# Reading a nanobody interface with the toxin CcdB

The target is the toxin CcdB from Alphaproteobacteria. Its site here combines largely nonpolar strands with loops and helical stretches that carry polar and charged side chains.

Target sequence: MARFDVHRLKGAPDLLVVNVQAEFLDHLGSRVVVPLAPLGSVRQEVFSTLKPEIEVGGEPYILSTPDLGAALLSEFGEYVANVEARYRDDITRALDVLLTGF

Starting nanobody (VHH) sequence: QLQLQESGPGLVKPSETLSLTCTVSGGSINRIWFAWGWIRQPPGKGLEWIGDIDHSGSTNYNPSLENRVTISVDTSKNQFSLKLSSVTAADTAVYYCARRIAAYDPPGGSDVRGQGTLVTVSS

All structures and binding changes here are computational predictions, not experimental observations. Residues are numbered sequentially along each chain, without an antibody scheme. Each candidate edits the parent sequence, meaning the best binder so far, and its edits carry forward only if it becomes the new parent.

## CDR1 and the target's E75

Binder R31 forms a salt bridge with target E75. What happens with R to H at position 31?

Prediction: Computed binding goes down sharply, and the binder cannot be placed reliably. Histidine is shorter and mostly neutral, so it probably cannot maintain the charge pair.

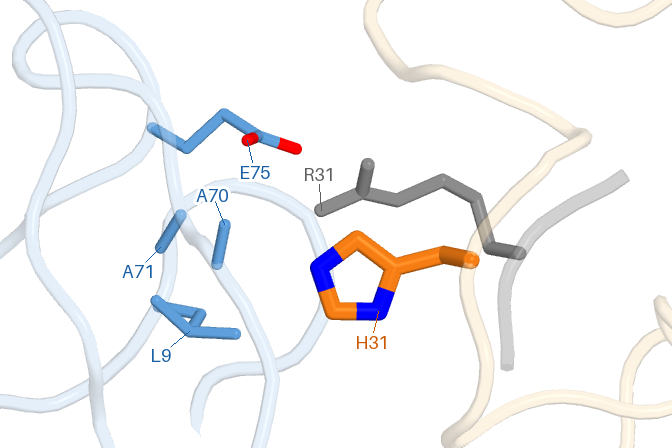
R to H at position 31 near target L9, A70, A71 and E75, with the old side chain gray, the new one orange and target residues blue. Only one of the repeated predictions is pictured each time, with dashes for its possible hydrogen bonds; only those that persist from model to model count as bonds in the text.

## CDR3 along the target's strands and loops

Binder A103 only grazes target V42. How does A to N at position 103 fare?

Prediction: Predicted affinity is about the same. N103 hydrogen bonds to target D67, but binder D105 loses contacts with target V42 and the R43 backbone, which may offset the gain.

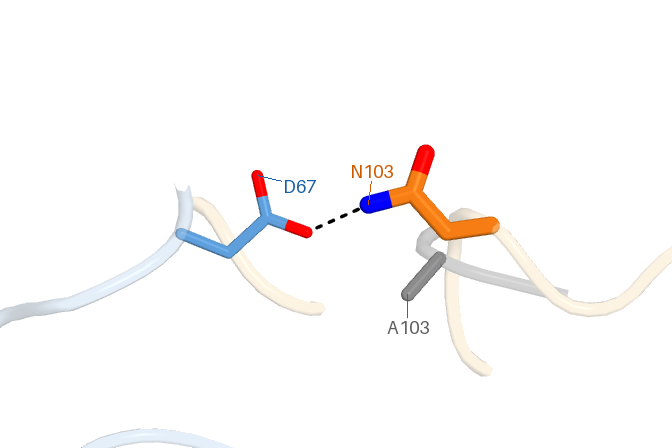
A to N at position 103, with target D67.

Binder G108 has no lasting contact with the target. What does G to Y at position 108 do?

Prediction: Computed binding goes up greatly, and this candidate becomes the parent sequence. Y108 rests against target S41, and binder A103 now meets target P35. The added packing plausibly outweighs a hydrogen bond lost between binder W33 and the target's D67 backbone.

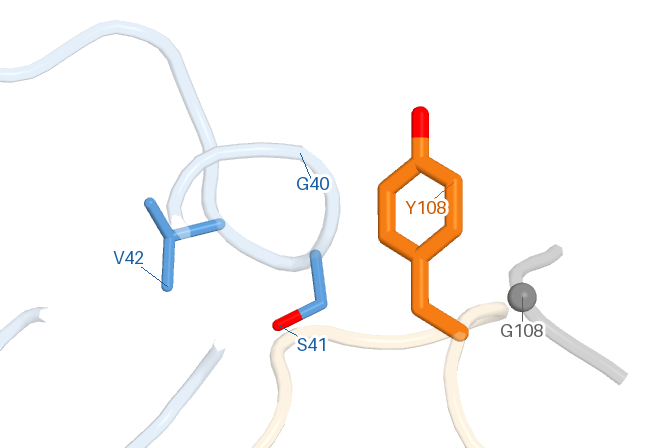
G to Y at position 108, with target G40, S41 and V42.

With binder Y108 lying against target S41, what follows from Y to L at position 108?

Prediction: The candidate scores level with the parent, which keeps Y108. Leucine also reaches target S41, suggesting that this contact needs no aromatic ring.

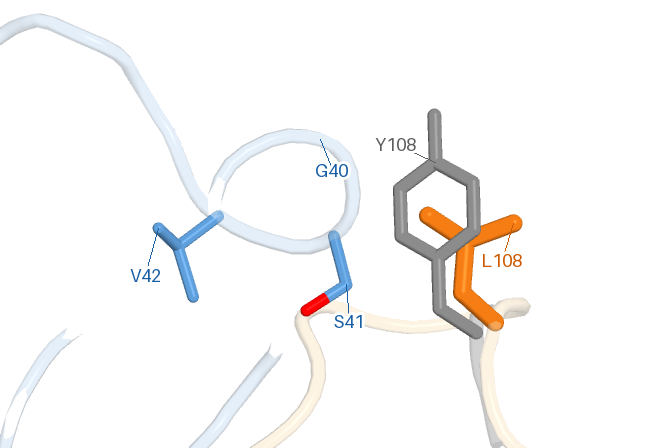
Y to L at position 108, with target G40, S41 and V42.

Binder Y104 touches target A37, P38 and S41 and hydrogen bonds to the D14 backbone. What about Y to N at position 104?

Prediction: Computed binding hardly moves. N104 touches and hydrogen bonds to target S41, while binder W33 and F34 gain contacts, perhaps compensating for the missing ring.

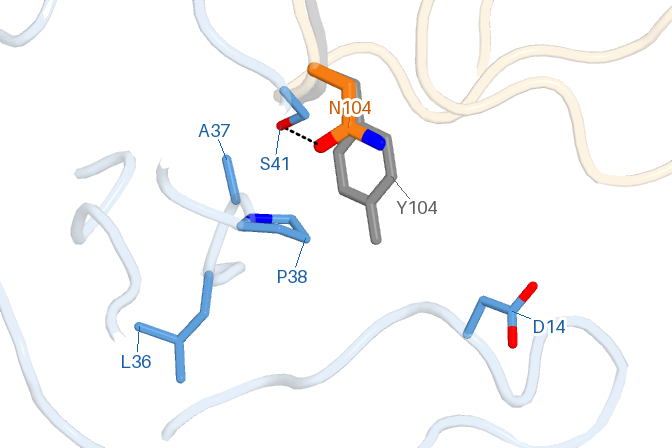
Y to N at position 104, with target D14, L36, A37, P38 and S41.

Binder A103 sits against target P35. Does A to L at position 103 change anything?

Prediction: Predicted affinity stays much the same. Leucine contacts both P35 and D67 on the target, so there seems to be room here, though filling it brings no clear benefit.

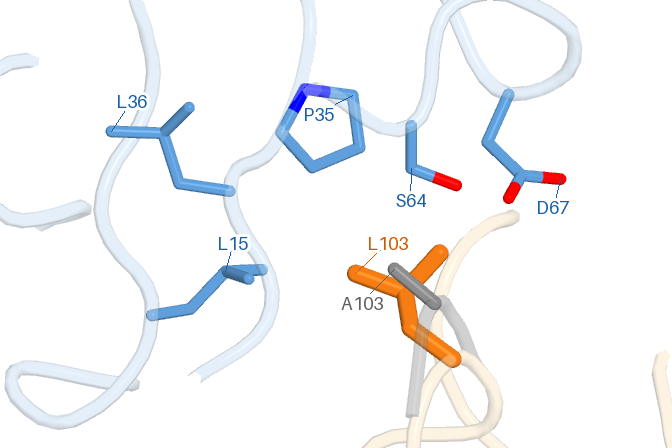
A to L at position 103, with target L15, P35, L36, S64 and D67.

Binder R99 donates a hydrogen bond to the backbone of target G11. How does R to V at position 99 compare?

Prediction: Predicted binding is much weaker. Valine makes no stable target contact, and binder D111 now lies near target D14. The lost bond and repulsion between these acids probably both contribute.

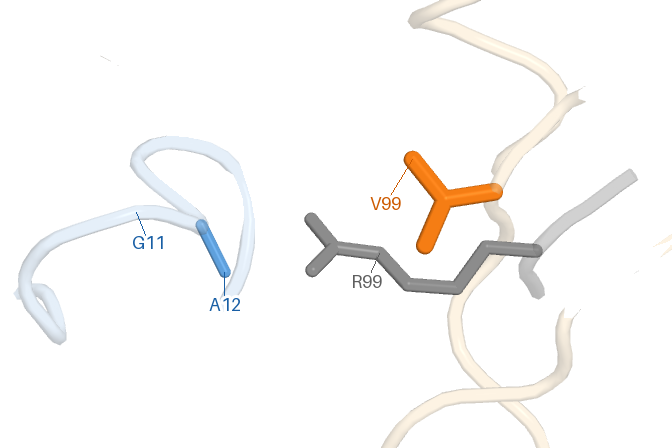
R to V at position 99, with target G11 and A12.

## Ring side chains in CDR1 and CDR3

Binder W33 covers target L9, L15, V33, P35 and G69, while binder Y104 meets target D14, A37, P38 and S41. What comes of W to Y at position 33 with Y to V at position 104?

Prediction: This pair scores far below the parent, and no dependable complex emerges. Shrinking two aromatic side chains may remove too much packing, but their effects cannot be separated.

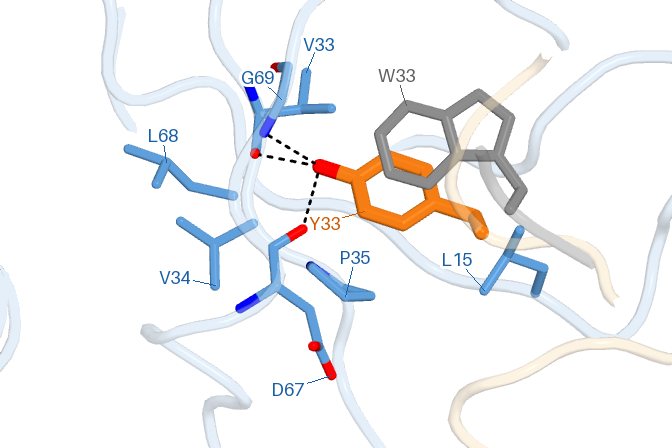
W to Y at position 33, with target L15, V33, P35, D67 and G69 among the residues drawn.

Binder P106 makes no consistent target contact. What is the effect of P to W at position 106?

Prediction: Predicted affinity is lower. Tryptophan finds no steady partner either, so direct contacts do not explain the drop. Neighboring contacts shift, hinting that proline helps shape the loop.

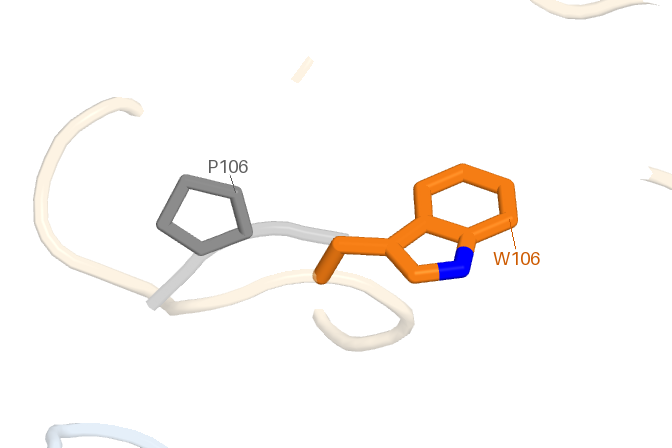
P to W at position 106, with the old binder laid onto the new pose and no target residue close enough to draw.

Binder W33 lies on the target's nonpolar strands, and binder Y108 on target S41. What if W to Y at position 33 accompanies Y to N at position 108?

Prediction: Computed binding goes down. Y33 retains most of the packing and hydrogen bonds to the target backbone at G69 and A70, while N108 bonds to that of S41. These bonds may not repay the loss of ring surface, though neither edit is tested alone.

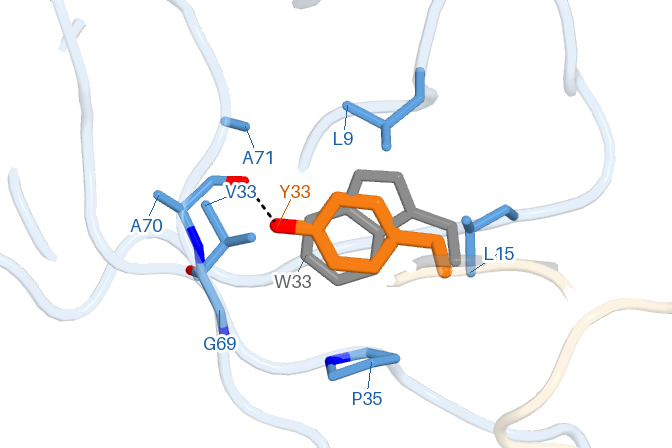
W to Y at position 33, with target L9, L15, V33, P35, G69, A70 and A71.

## The target around D14 and S41

Binder I101 leans on target D14 and L15. What does I to F at position 101 bring?

Prediction: Predicted binding is stronger, and F101 enters the parent sequence. The ring keeps both contacts and adds target A12. Broader coverage of this loop likely helps, even though binder W33 loses touch with target L15.

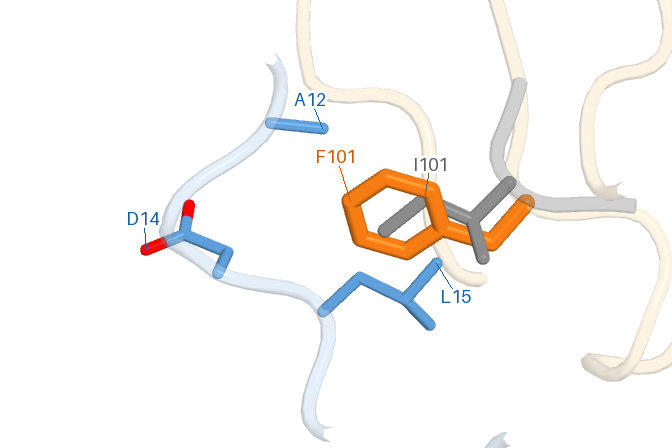
I to F at position 101, with target A12, D14 and L15.

Binder F101 spans target A12, D14 and L15, and binder Y108 meets target S41. How do F to K at position 101 and Y to D at position 108 fare together?

Prediction: Predicted affinity is far lower. D108 forms a salt bridge with target R43, but these positions no longer cover target A12 or S41. The new charge pair apparently cannot make up for the combined losses.

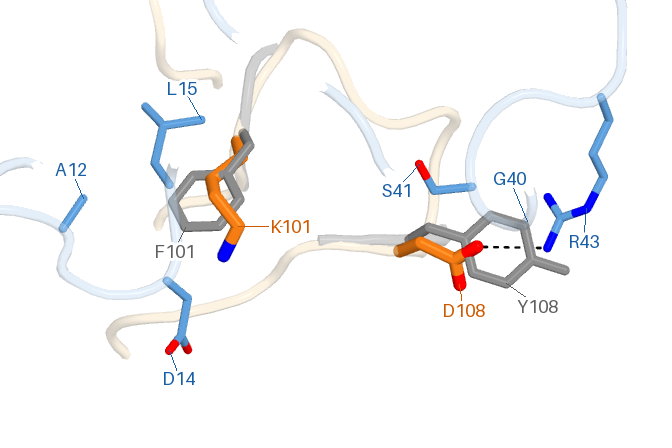
F to K at position 101 and Y to D at position 108, with target A12, D14, L15, G40, S41 and R43.

Binder A102 has no regular target partner, while binder Y108 touches target S41. What results from A to L at position 102 plus Y to E at position 108?

Prediction: The candidate scores above the parent, and both edits carry forward. L102 just brushes target D67, and E108 stays against target S41. These contacts do not explain the gain, and neither edit can take sole credit.

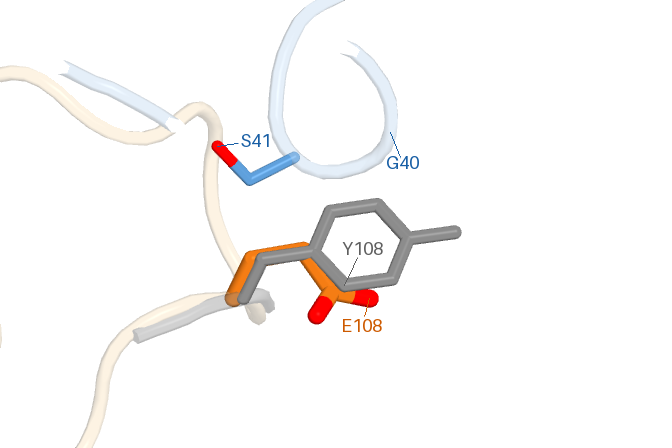
Y to E at position 108, with target G40 and S41.

Binder E108 now rests on target S41. What about E to H at position 108?

Prediction: Computed binding is essentially unchanged, so E108 stays. Histidine makes the same contact, suggesting that negative charge is not required here.

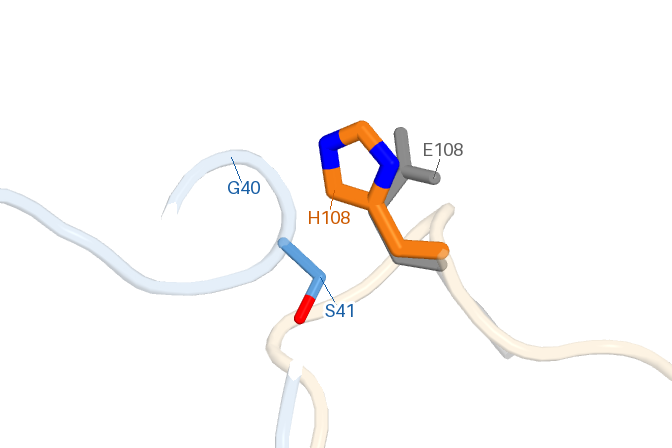
E to H at position 108, with target G40 and S41.

Binder F34 touches target A12, and binder Y104 lies over target A37, P38 and S41. What happens with F to W at position 34 and Y to F at position 104?

Prediction: Predicted binding is far weaker, with no trustworthy placement of the binder. Since position 104 tolerates asparagine in an earlier parent, crowding by W34 is a reasonable but untested explanation.

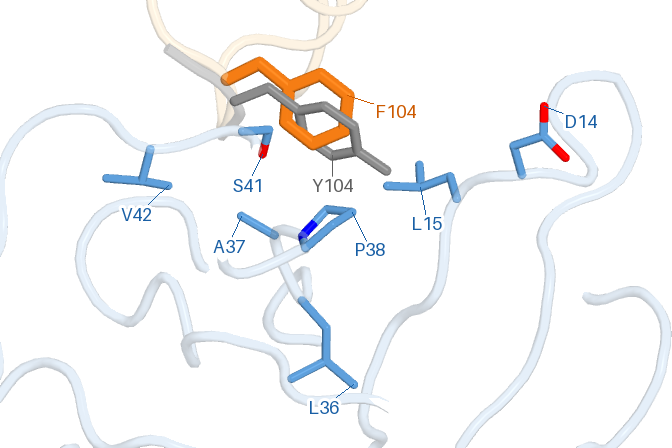
Y to F at position 104, with target D14, L15, L36, A37, P38, S41 and V42.

## CDR3 beside the target's R43 and D67

Binder D105 shares a backbone hydrogen bond with target S41, touches V42, and engages R43 through a salt bridge and a bond to its backbone. What does D to P at position 105 do?

Prediction: Computed binding goes down steeply, leaving the pose uncertain. Proline lacks both the charge and a backbone NH, so it probably disrupts this network.

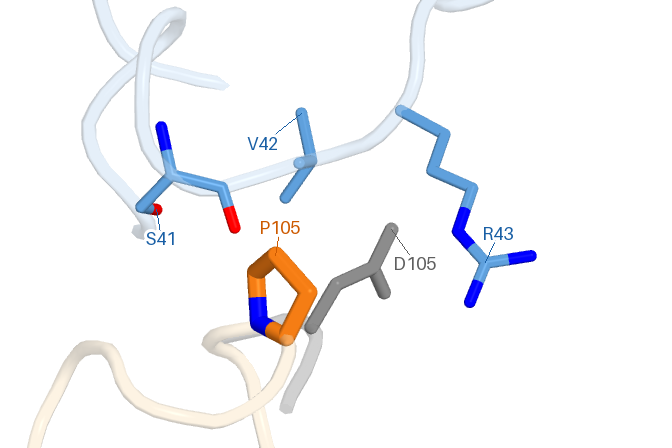
D to P at position 105, laid onto the earlier design's pose, with target S41, V42 and R43.

Binder R99 bonds to target G11, and binder D105 to target S41 and R43. How does R to K at position 99 combine with D to S at position 105?

Prediction: The combination scores far below the parent and yields no reliable pose. Lysine may miss arginine's bonding geometry, and serine cannot form a salt bridge. Either or both could be responsible.

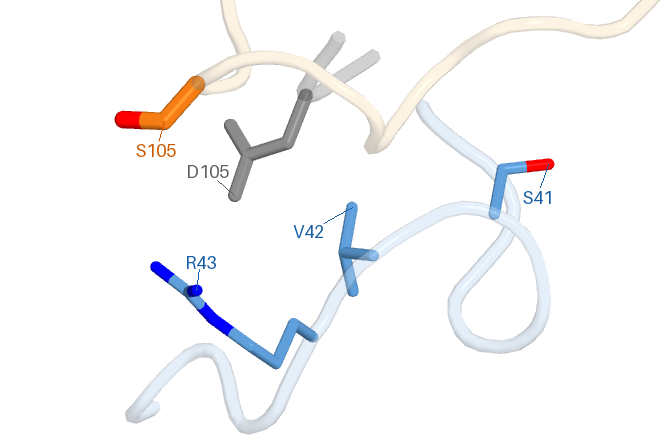
D to S at position 105, with target S41, V42 and R43.

Binder L102 skims target D67, and binder A103 contacts target P35. What follows from L to K at position 102 with A to K at position 103?

Prediction: Predicted affinity is much lower, and the binder's placement is unclear. Despite the acidic target D67 nearby, two long, charged side chains may be costly to bury here.

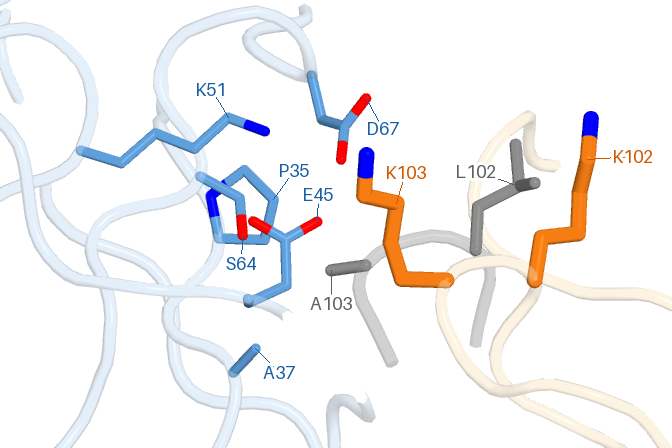
L to K at position 102 and A to K at position 103, with target P35, A37, E45, K51, S64 and D67.

Binder D105 engages target S41, V42 and R43. How does D to W at position 105 compare?

Prediction: Predicted binding is much weaker. W105 keeps the backbone bond to target S41 and lies against V42 and R43, but loses the salt bridge and hydrogen bond to R43. Bulk seems a poor substitute for those polar contacts.

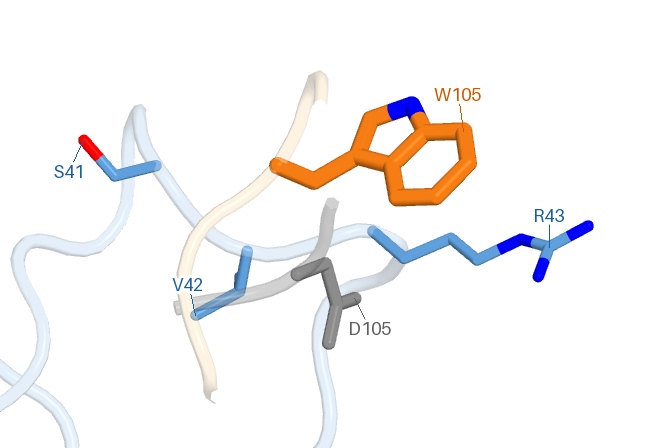
D to W at position 105, with target S41, V42 and R43.

## The whole interface

The best design scores far above the start. It carries I to F at position 101, A to L at position 102 and G to E at position 108.

Its sequence: QLQLQESGPGLVKPSETLSLTCTVSGGSINRIWFAWGWIRQPPGKGLEWIGDIDHSGSTNYNPSLENRVTISVDTSKNQFSLKLSSVTAADTAVYYCARRFLAYDPPEGSDVRGQGTLVTVSS

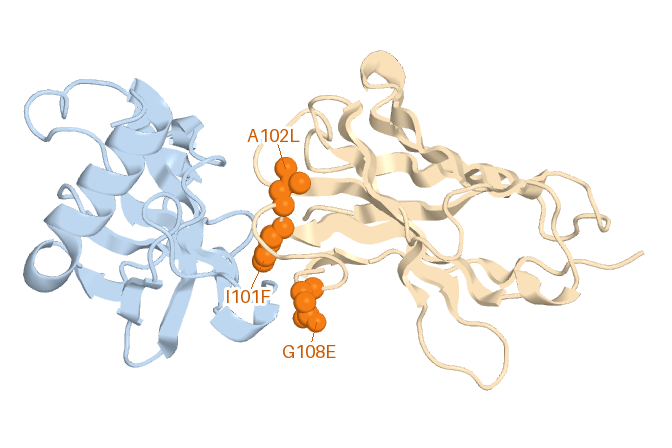
The final complex, with the target pale blue, the binder pale orange and side chains that differ from the start as orange spheres.

The predictions favor nonpolar packing bordered by specific polar contacts. On the binder, that means arginine at 31 for target E75, arginine at 99 for the target's G11 backbone, and aspartate at 105 for target R43. They favor phenylalanine at 101 over target A12, D14 and L15, and appear to prefer tryptophan at 33 and phenylalanine at 34, although evidence for those two comes only from paired edits.

Binder position 108 seems to need a side chain that reaches target S41, with varied chemistry accepted, and positions 103 and 104 tolerate some single edits. The predictions argue against removing the charges at 31, 99 or 105, exchanging proline at 106 for tryptophan, or placing lysines at both 102 and 103.